# Designing a nanobody against a bacterial FHA domain protein

The target was an FHA domain-containing protein from a Gammaproteobacteria bacterium.

Target sequence: MAKLILTHDGVNLRDYPLDKDRVSLGRKPENEIQLDDAAVSSTHVVFDRVESSYLEDHYDYYIEDMNSTNGTMVNAIGVDRQLLKHGDVVQVGKHKFLFDSGTGELAETAIYLPDND

Starting nanobody, numbered sequentially along its chain: EVQLVESGGGLVRAGGSLRLSCAASLRTSGLRIIAMGWFRQDPGKEREFVAAIFWSDGGASYPDSVKGRFTISKDNARNAVYLQMNNLKPEDTAVYYCAVFAQNPRTSDIDIYWGQGTQVTVSS

The two are predicted to dock like this:
């Protein structure tokens, strides 16, 4: 099961499963992922899952910025709509999320510092 | 400033229980709590996440190592969190640190503020 892992200063705080065809993230409480943060738009981004054309019962995951005020970054690059890959770092405001596709090797308890190689 | 007051640590036999408490003082800081939680560390080891609870929705998160045994709760009015630790094991022995993830509303920066730590020792 794919998920987003909220991180801060290399500390993984919370998992958000991407278990619906569309998961929204934004400031308002009607979003599946709510960030109570003035720098985050009411509905800031959505995550769409689309059944893979190559593997039965597998999904591709897309991130789409919903014309947010401050934009959305993937691996420090601004995006409009993009296929997510395992290990991608999504940033909305000052919040960072690690995308775990569920098919890769990530330790859930590991401290990860994506900005410092 | 930000001050964290932890309590509730101690010595307990394996299978026992402890309840940790942490209260945050954010008086004139202007900071807004995003989440509070607990981390633990043995000497010579990396800091380990134990539990967090989010202020906005009360959602709680735990690693598999403590899931089902530990429960975090909060008191919004007191800016406090509590960690109920049940069925304690010797590997739960560590210094437990309270943490506050707080946001400066002017800059949107999120910073972690740490308590002094409280020792939990689980004897076999």
């Amino acid at each position: 099961m794919a998920k987003l892992i909220l991180t801060h200063d290399g500390v993984n705080l919370r998992d958000y499963p991407l278990d619906k065809d569309r998961v929204s993230l934004g400031r308002k409480p009607e979003n599946e992922i709510q960030l109570d943060d003035a720098a985050v738009s009411s509905t800031h981004v959505v995550f769409d899952r689309v059944e893979s054309s190559y593997l039965e019962d597998h999904y591709d995951y897309y991130i789409e910025d919903m014309n947010s005020t401050n934009g959305t970054m993937v691996n420090a690059i601004g995006v409009d709509r993009q296929l997510l890959k395992h290990g991608d770092v999504v940033q909305v405001g000052k919040h960072k999320f690690l995308f775990d596709s569920g098919t890769g090797e990530l330790a859930e308890t590991a401290i990860y510092l994506p900005d410092n190689d | 400033e930000v001050q964290l007051v932890e309590s509730g640590g101690g010595l307990v036999r394996a299978g026992g229980s402890l309840r940790l408490s942490c209260a945050a003082s954010l008086r004139t800081s202007g900071l807004r709590i995003i989440a509070m939680g607990w981390f633990r560390q043995d000497p010579g080891k990396e800091r380990e996440f134990v539990a967090a609870i989010f202020w906005s929705d009360g959602g709680a998160s735990y690693p598999d190592s403590v899931k089902g045994r530990f429960t975090i709760s909060k008191d919004n009015a007191r800016n406090a969190v509590y960690l109920q630790m049940n069925n304690l094991k010797p590997e739960d022995t560590a210094v437990y640190y309270c943490a506050v993830f707080a946001q400066n509303p002017r800059t949107s920066d999120i910073d972690i503020y740490w308590g002094q730590g409280t020792q939990v020792t689980v004897s076999s």

All structures and binding effects here are computed predictions that only experiments could confirm.

Design 1. Phe101Arg replaced a ring in the binder's CDR3 loop that rested against target His8 and Leu13. The change was predicted to destabilize the complex, so the starting sequence remained the parent. No reliable binding mode emerged, possibly because a flexible, charged side chain suited this largely nonpolar patch poorly.

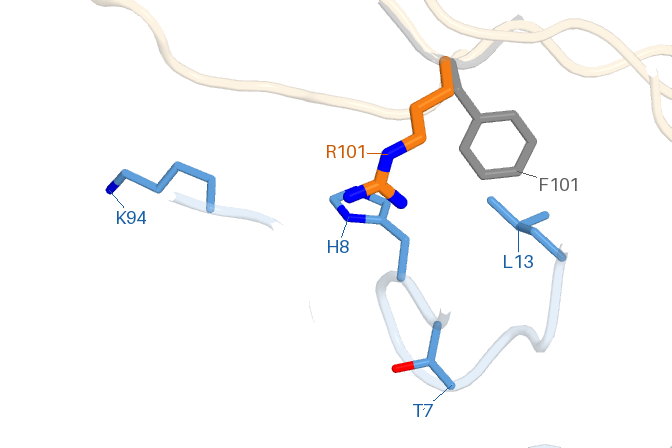
Phe101Arg on the parent's pose, with the old side chain gray, the new one orange, and target Thr7, His8, Leu13 and Lys94 blue. The close-ups each come from a single predicted structure, whose polar contacts are dashed; the discussion ignores those that don't recur across predictions.

Design 2. Gln103Arg changed a CDR3 residue that hydrogen-bonded to target Asp37. Against the parent, it likely lost on predicted binding and was dropped. The binder could not be placed with confidence. Arginine can pair with aspartate, but glutamine's shorter reach may have mattered more than charge.

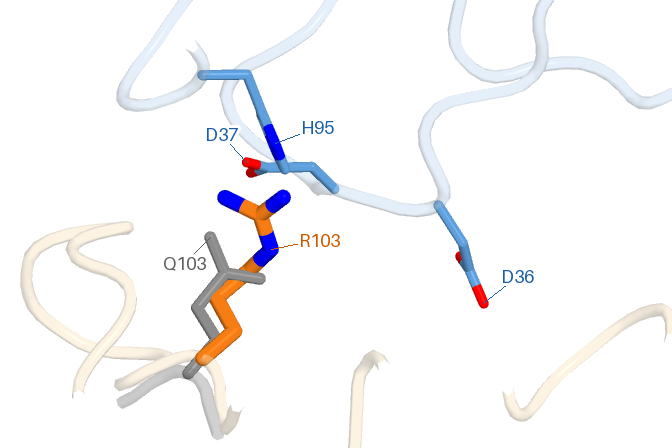
Gln103Arg on the parent's pose, near target Asp36, Asp37 and His95.

Design 3. Gly59Glu added an acid in CDR2, where glycine only grazed target Arg14. With it installed, the nanobody was expected to be an inferior binder, and the parent stayed. Its placement was uncertain; perhaps the loop needed glycine's small size or backbone freedom.

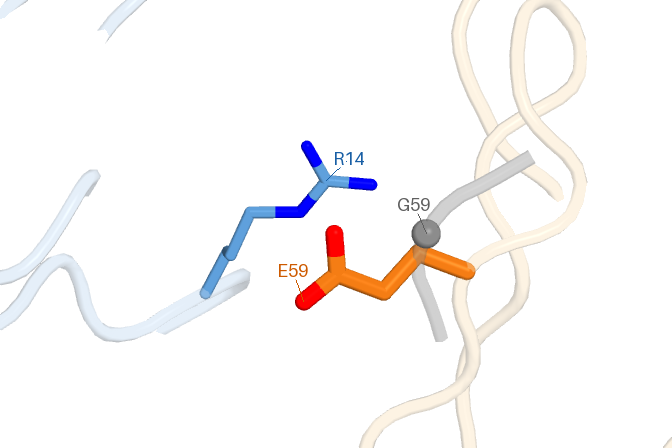
Gly59Glu beside target Arg14.

Design 4. Ser56Ile altered a CDR2 residue that had no lasting contact with the target. For predicted binding, the change was beneficial, and it was carried forward. Isoleucine lay against target Gln34 and Asp36, suggesting that its larger, branched side chain covered surface that serine had left open.

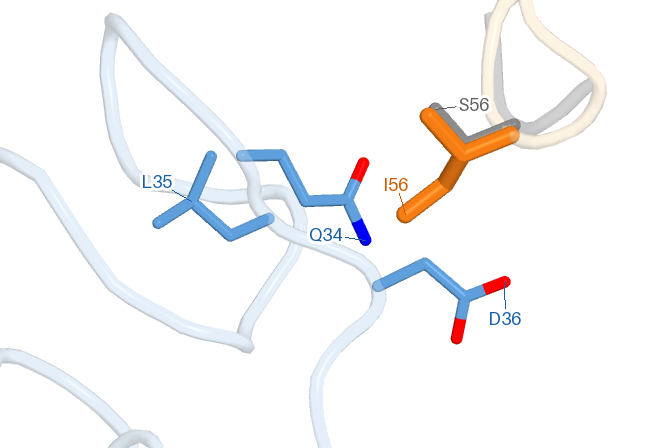
Ser56Ile with target Gln34, Leu35 and Asp36.

Design 5. Ser108Glu lengthened a CDR3 side chain that leaned on target Lys94. It stabilized the modelled complex and joined Ile56 in the parent. Glutamate kept the lysine contact and also reached target Ala38 and Ala39. It made no salt bridge, so the extra packing was a plausible explanation.

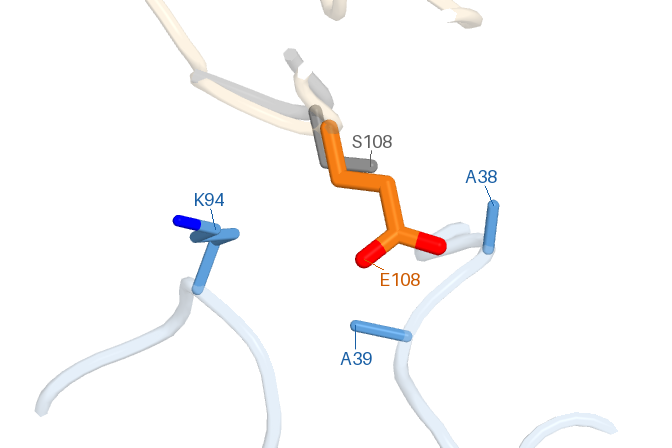
Ser108Glu with target Ala38, Ala39 and Lys94.

Design 6. Gln103Arg returned on the updated parent, where glutamine touched target Asp37 and hydrogen-bonded to it and to the Ala38 backbone. It was predicted to lose on binding by a wide margin and was discarded. Arginine bonded to the backbone of target Asp36 instead, while contacts shifted around binder Ile56 and Ile110. The longer side chain apparently could not reproduce glutamine's fit.

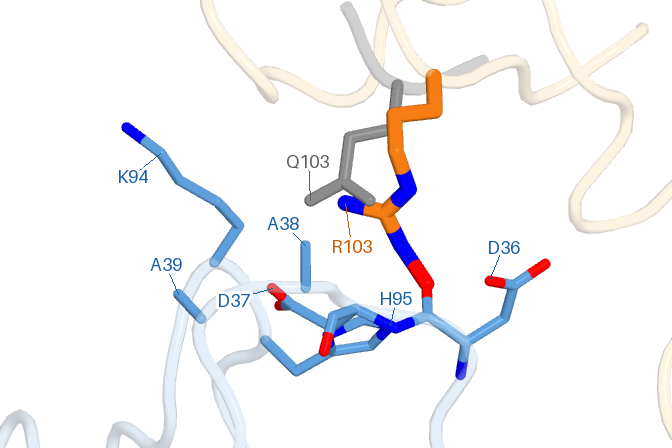
Gln103Arg among target Asp36, Asp37, Ala38, Ala39, Lys94 and His95.

Design 7. Ile34Phe/Asp57His changed a CDR1 residue touching target Asp36 and a CDR2 residue salt-bridged to target Arg14. The result was computed to be a far inferior binder and was set aside. No convincing pose appeared. Losing the salt bridge was a likely cost, although the two changes could not be judged separately.

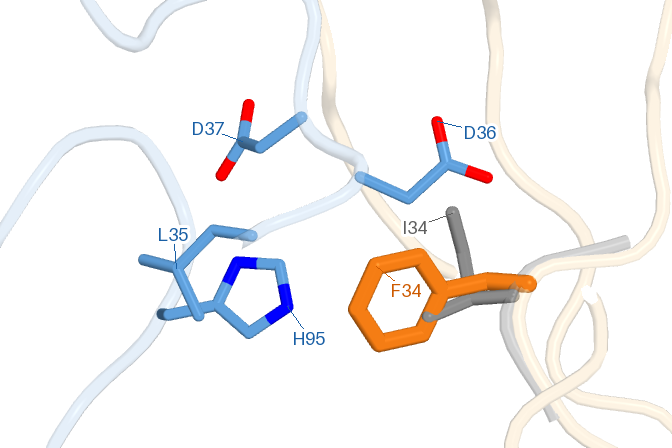
Ile34Phe on the parent's pose, near target Leu35, Asp36, Asp37 and His95.

Design 8. Phe54Ser removed a CDR2 ring that sat against target Leu6 and Arg14. For predicted binding, this was very harmful, and phenylalanine stayed. The variant had no dependable pose, probably because small, polar serine could not cover the leucine and the arginine's hydrocarbon stem.

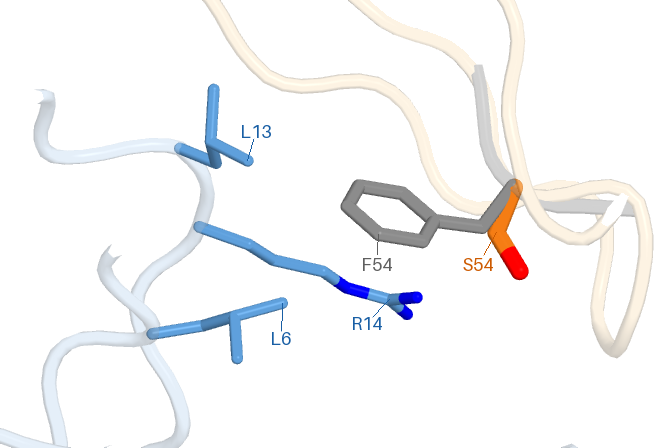
Phe54Ser on the parent's pose, facing target Leu6, Leu13 and Arg14.

Design 9. Ile34Glu put an acid where the binder's isoleucine met target Asp36. It left the complex's predicted stability about unchanged and was not adopted. Glutamate hydrogen-bonded to target His8 and His95, but binder Gln103 lost its bond to target Asp37, and binder Asp109 its salt bridge to target Lys94. Gains and losses may have cancelled.

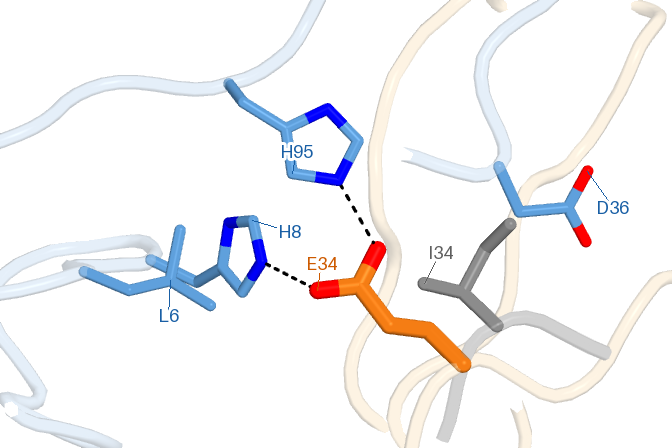
Ile34Glu with target Leu6, His8, Asp36 and His95.

Design 10. Phe101His exchanged the binder ring lying on target His8 and Leu13 for a smaller, more polar one. Against the parent, it likely lost heavily on computed binding and went no further. Its position on the target was unresolved. Together with the arginine result, this suggested that the site needed hydrophobic surface, and that a ring alone was not enough.

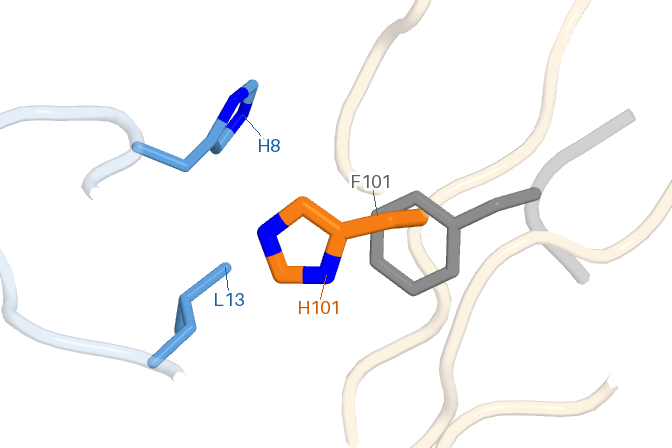
Phe101His beside target His8 and Leu13.

Design 11. Ile34Asn/Ser61Phe replaced the isoleucine next to target Asp36 and a CDR2 serine that touched target Arg14 and hydrogen-bonded to the Leu13 backbone. With both installed, the nanobody was expected to be a much poorer binder, so neither was kept. No trustworthy pose emerged. Phenylalanine lacks serine's hydroxyl and may have crowded the target strand, but asparagine could also have contributed.

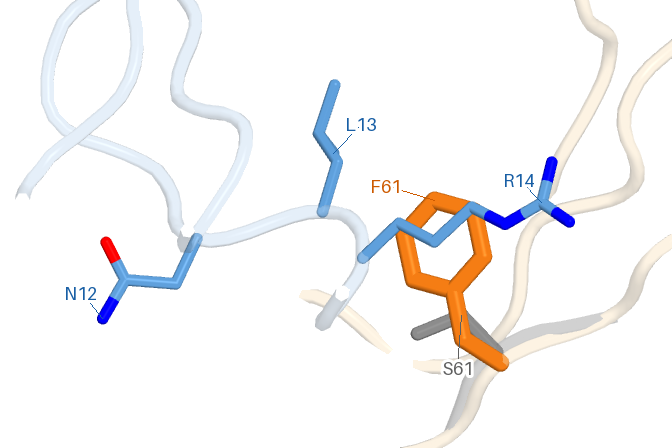
Ser61Phe on the parent's pose, alongside target Asn12, Leu13 and Arg14.

Design 12. Ile34Tyr/Phe54Val enlarged the binder residue touching target Asp36 and shrank the one against target Leu6 and Arg14. For modelled binding, the pair was beneficial, and both entered the parent. Tyrosine contacted target Leu6, Leu13 and His95, hydrogen-bonding to the histidine, while valine met Leu6, Leu13 and Arg14. The pose shifted: binder Ser61 lost its bond to target Leu13, and framework residues Phe39 and Glu46 reached target Tyr112 and Ile111, respectively. Valine may have made room for tyrosine while staying hydrophobic, though neither change was tested alone.

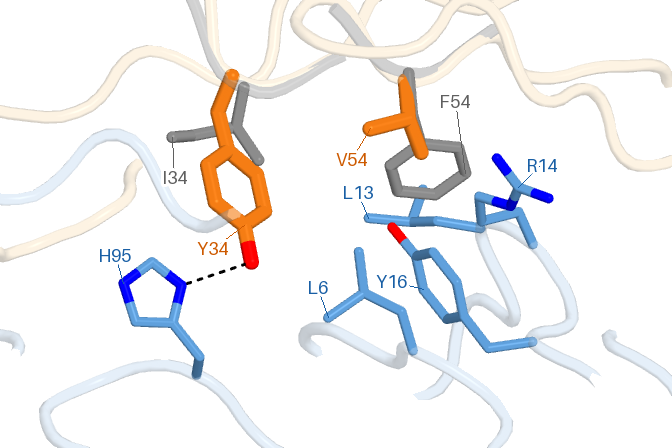
Ile34Tyr/Phe54Val with the old binder laid onto the new pose, near target Leu6, Leu13, Arg14, Tyr16 and His95.

Design 13. Tyr34Trp enlarged the binder ring that lay on target Leu6 and Leu13 and bonded to His95. It was predicted to destabilize the complex, so tyrosine remained. Tryptophan kept those contacts and added target His8, but binder Ala35 and Ala52 came away from target Leu13, and binder Val54 from target Leu6. Its bulk may have held these neighbours off the surface.

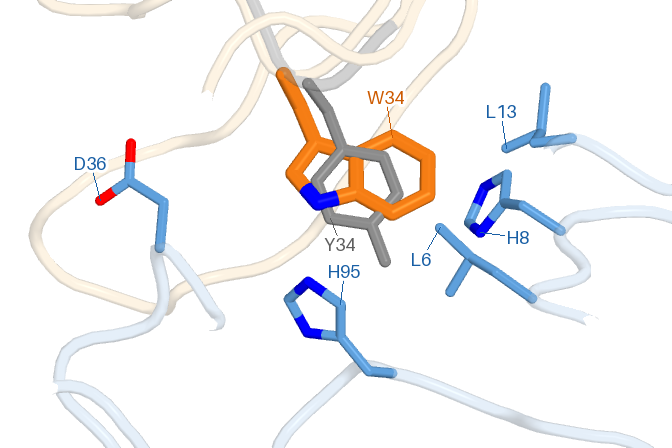
Tyr34Trp among target Leu6, His8, Leu13, Asp36 and His95.

Design 14. Gly59Ser added a small side chain where the binder only brushed target Leu13 and Arg14. Against the parent, it was predicted to lose badly on binding and was dropped. No clear pose emerged, and such faint contacts did not explain the loss. Since glutamate had also hurt, the loop plausibly relied on a backbone shape that favors glycine.

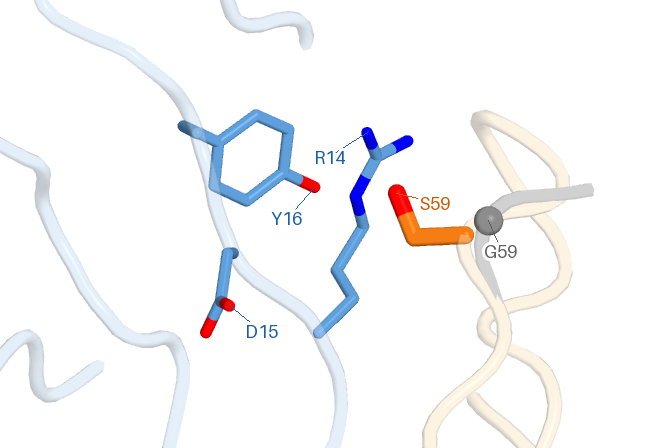
Gly59Ser on the parent's pose, near target Arg14, Asp15 and Tyr16.

Design 15. Glu108Ser restored the binder's original residue where glutamate touched target Ala39 and Lys94 and sat near Asp37. With serine back, the nanobody was predicted to be a superior binder, and the change was kept. Serine hydrogen-bonded to Asp37 and still touched Lys94, probably relieving repulsion between the acids. Glutamate had helped before the pose shifted, so its value seemed to depend on its surroundings.

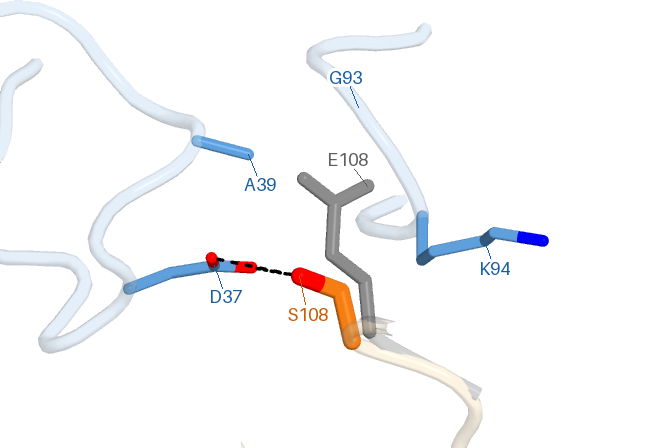
Glu108Ser with target Asp37, Ala39, Gly93 and Lys94.

Design 15 was the best overall, differing from the start by Ile34Tyr/Phe54Val/Ser56Ile. It was predicted to bind far better than the starting nanobody, with a confidently modelled interface.

Final sequence: EVQLVESGGGLVRAGGSLRLSCAASLRTSGLRIYAMGWFRQDPGKEREFVAAIVWIDGGASYPDSVKGRFTISKDNARNAVYLQMNNLKPEDTAVYYCAVFAQNPRTSDIDIYWGQGTQVTVSS

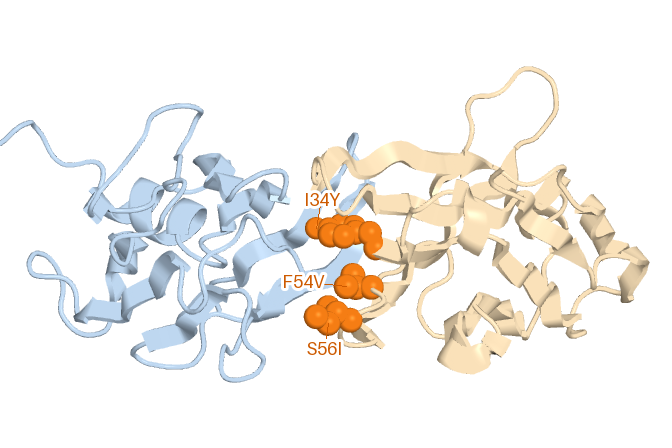
The whole final complex, with the target pale blue, the binder pale orange, and the Ile34Tyr/Phe54Val/Ser56Ile side chains as orange spheres.

The predictions favored hydrophobic cover over the target's strand residues Leu6, His8, Val11 and Leu13. Binder Phe101 was central, supported by Ile110 and Ile112 on the histidine and by framework Phe39 and Phe49 on the valine. Tyr34 and Val54 were favored as a pair, combining a hydrogen-bonding ring with a compact nonpolar neighbour. Binder Ile56 extended the packing to target Gln34 and Asp36.

Around that patch, the favored design matched the target's charged residues with polar partners. Binder Arg32, Asp57 and Asp109 formed salt bridges with target Asp36, Arg14 and Lys94, respectively. Neutral binder residues Gln103 and Ser108 hydrogen-bonded to target Asp37, and binder Ser61 to the backbone of target Asn12.

In the binder, the predictions argued against arginine or histidine at 101, arginine at 103, serine at 54, tryptophan at 34, either tested replacement of Gly59 and, in the final pose, glutamate at 108. Asp57 and Ser61 also looked worth keeping, although each was only ever changed together with position 34.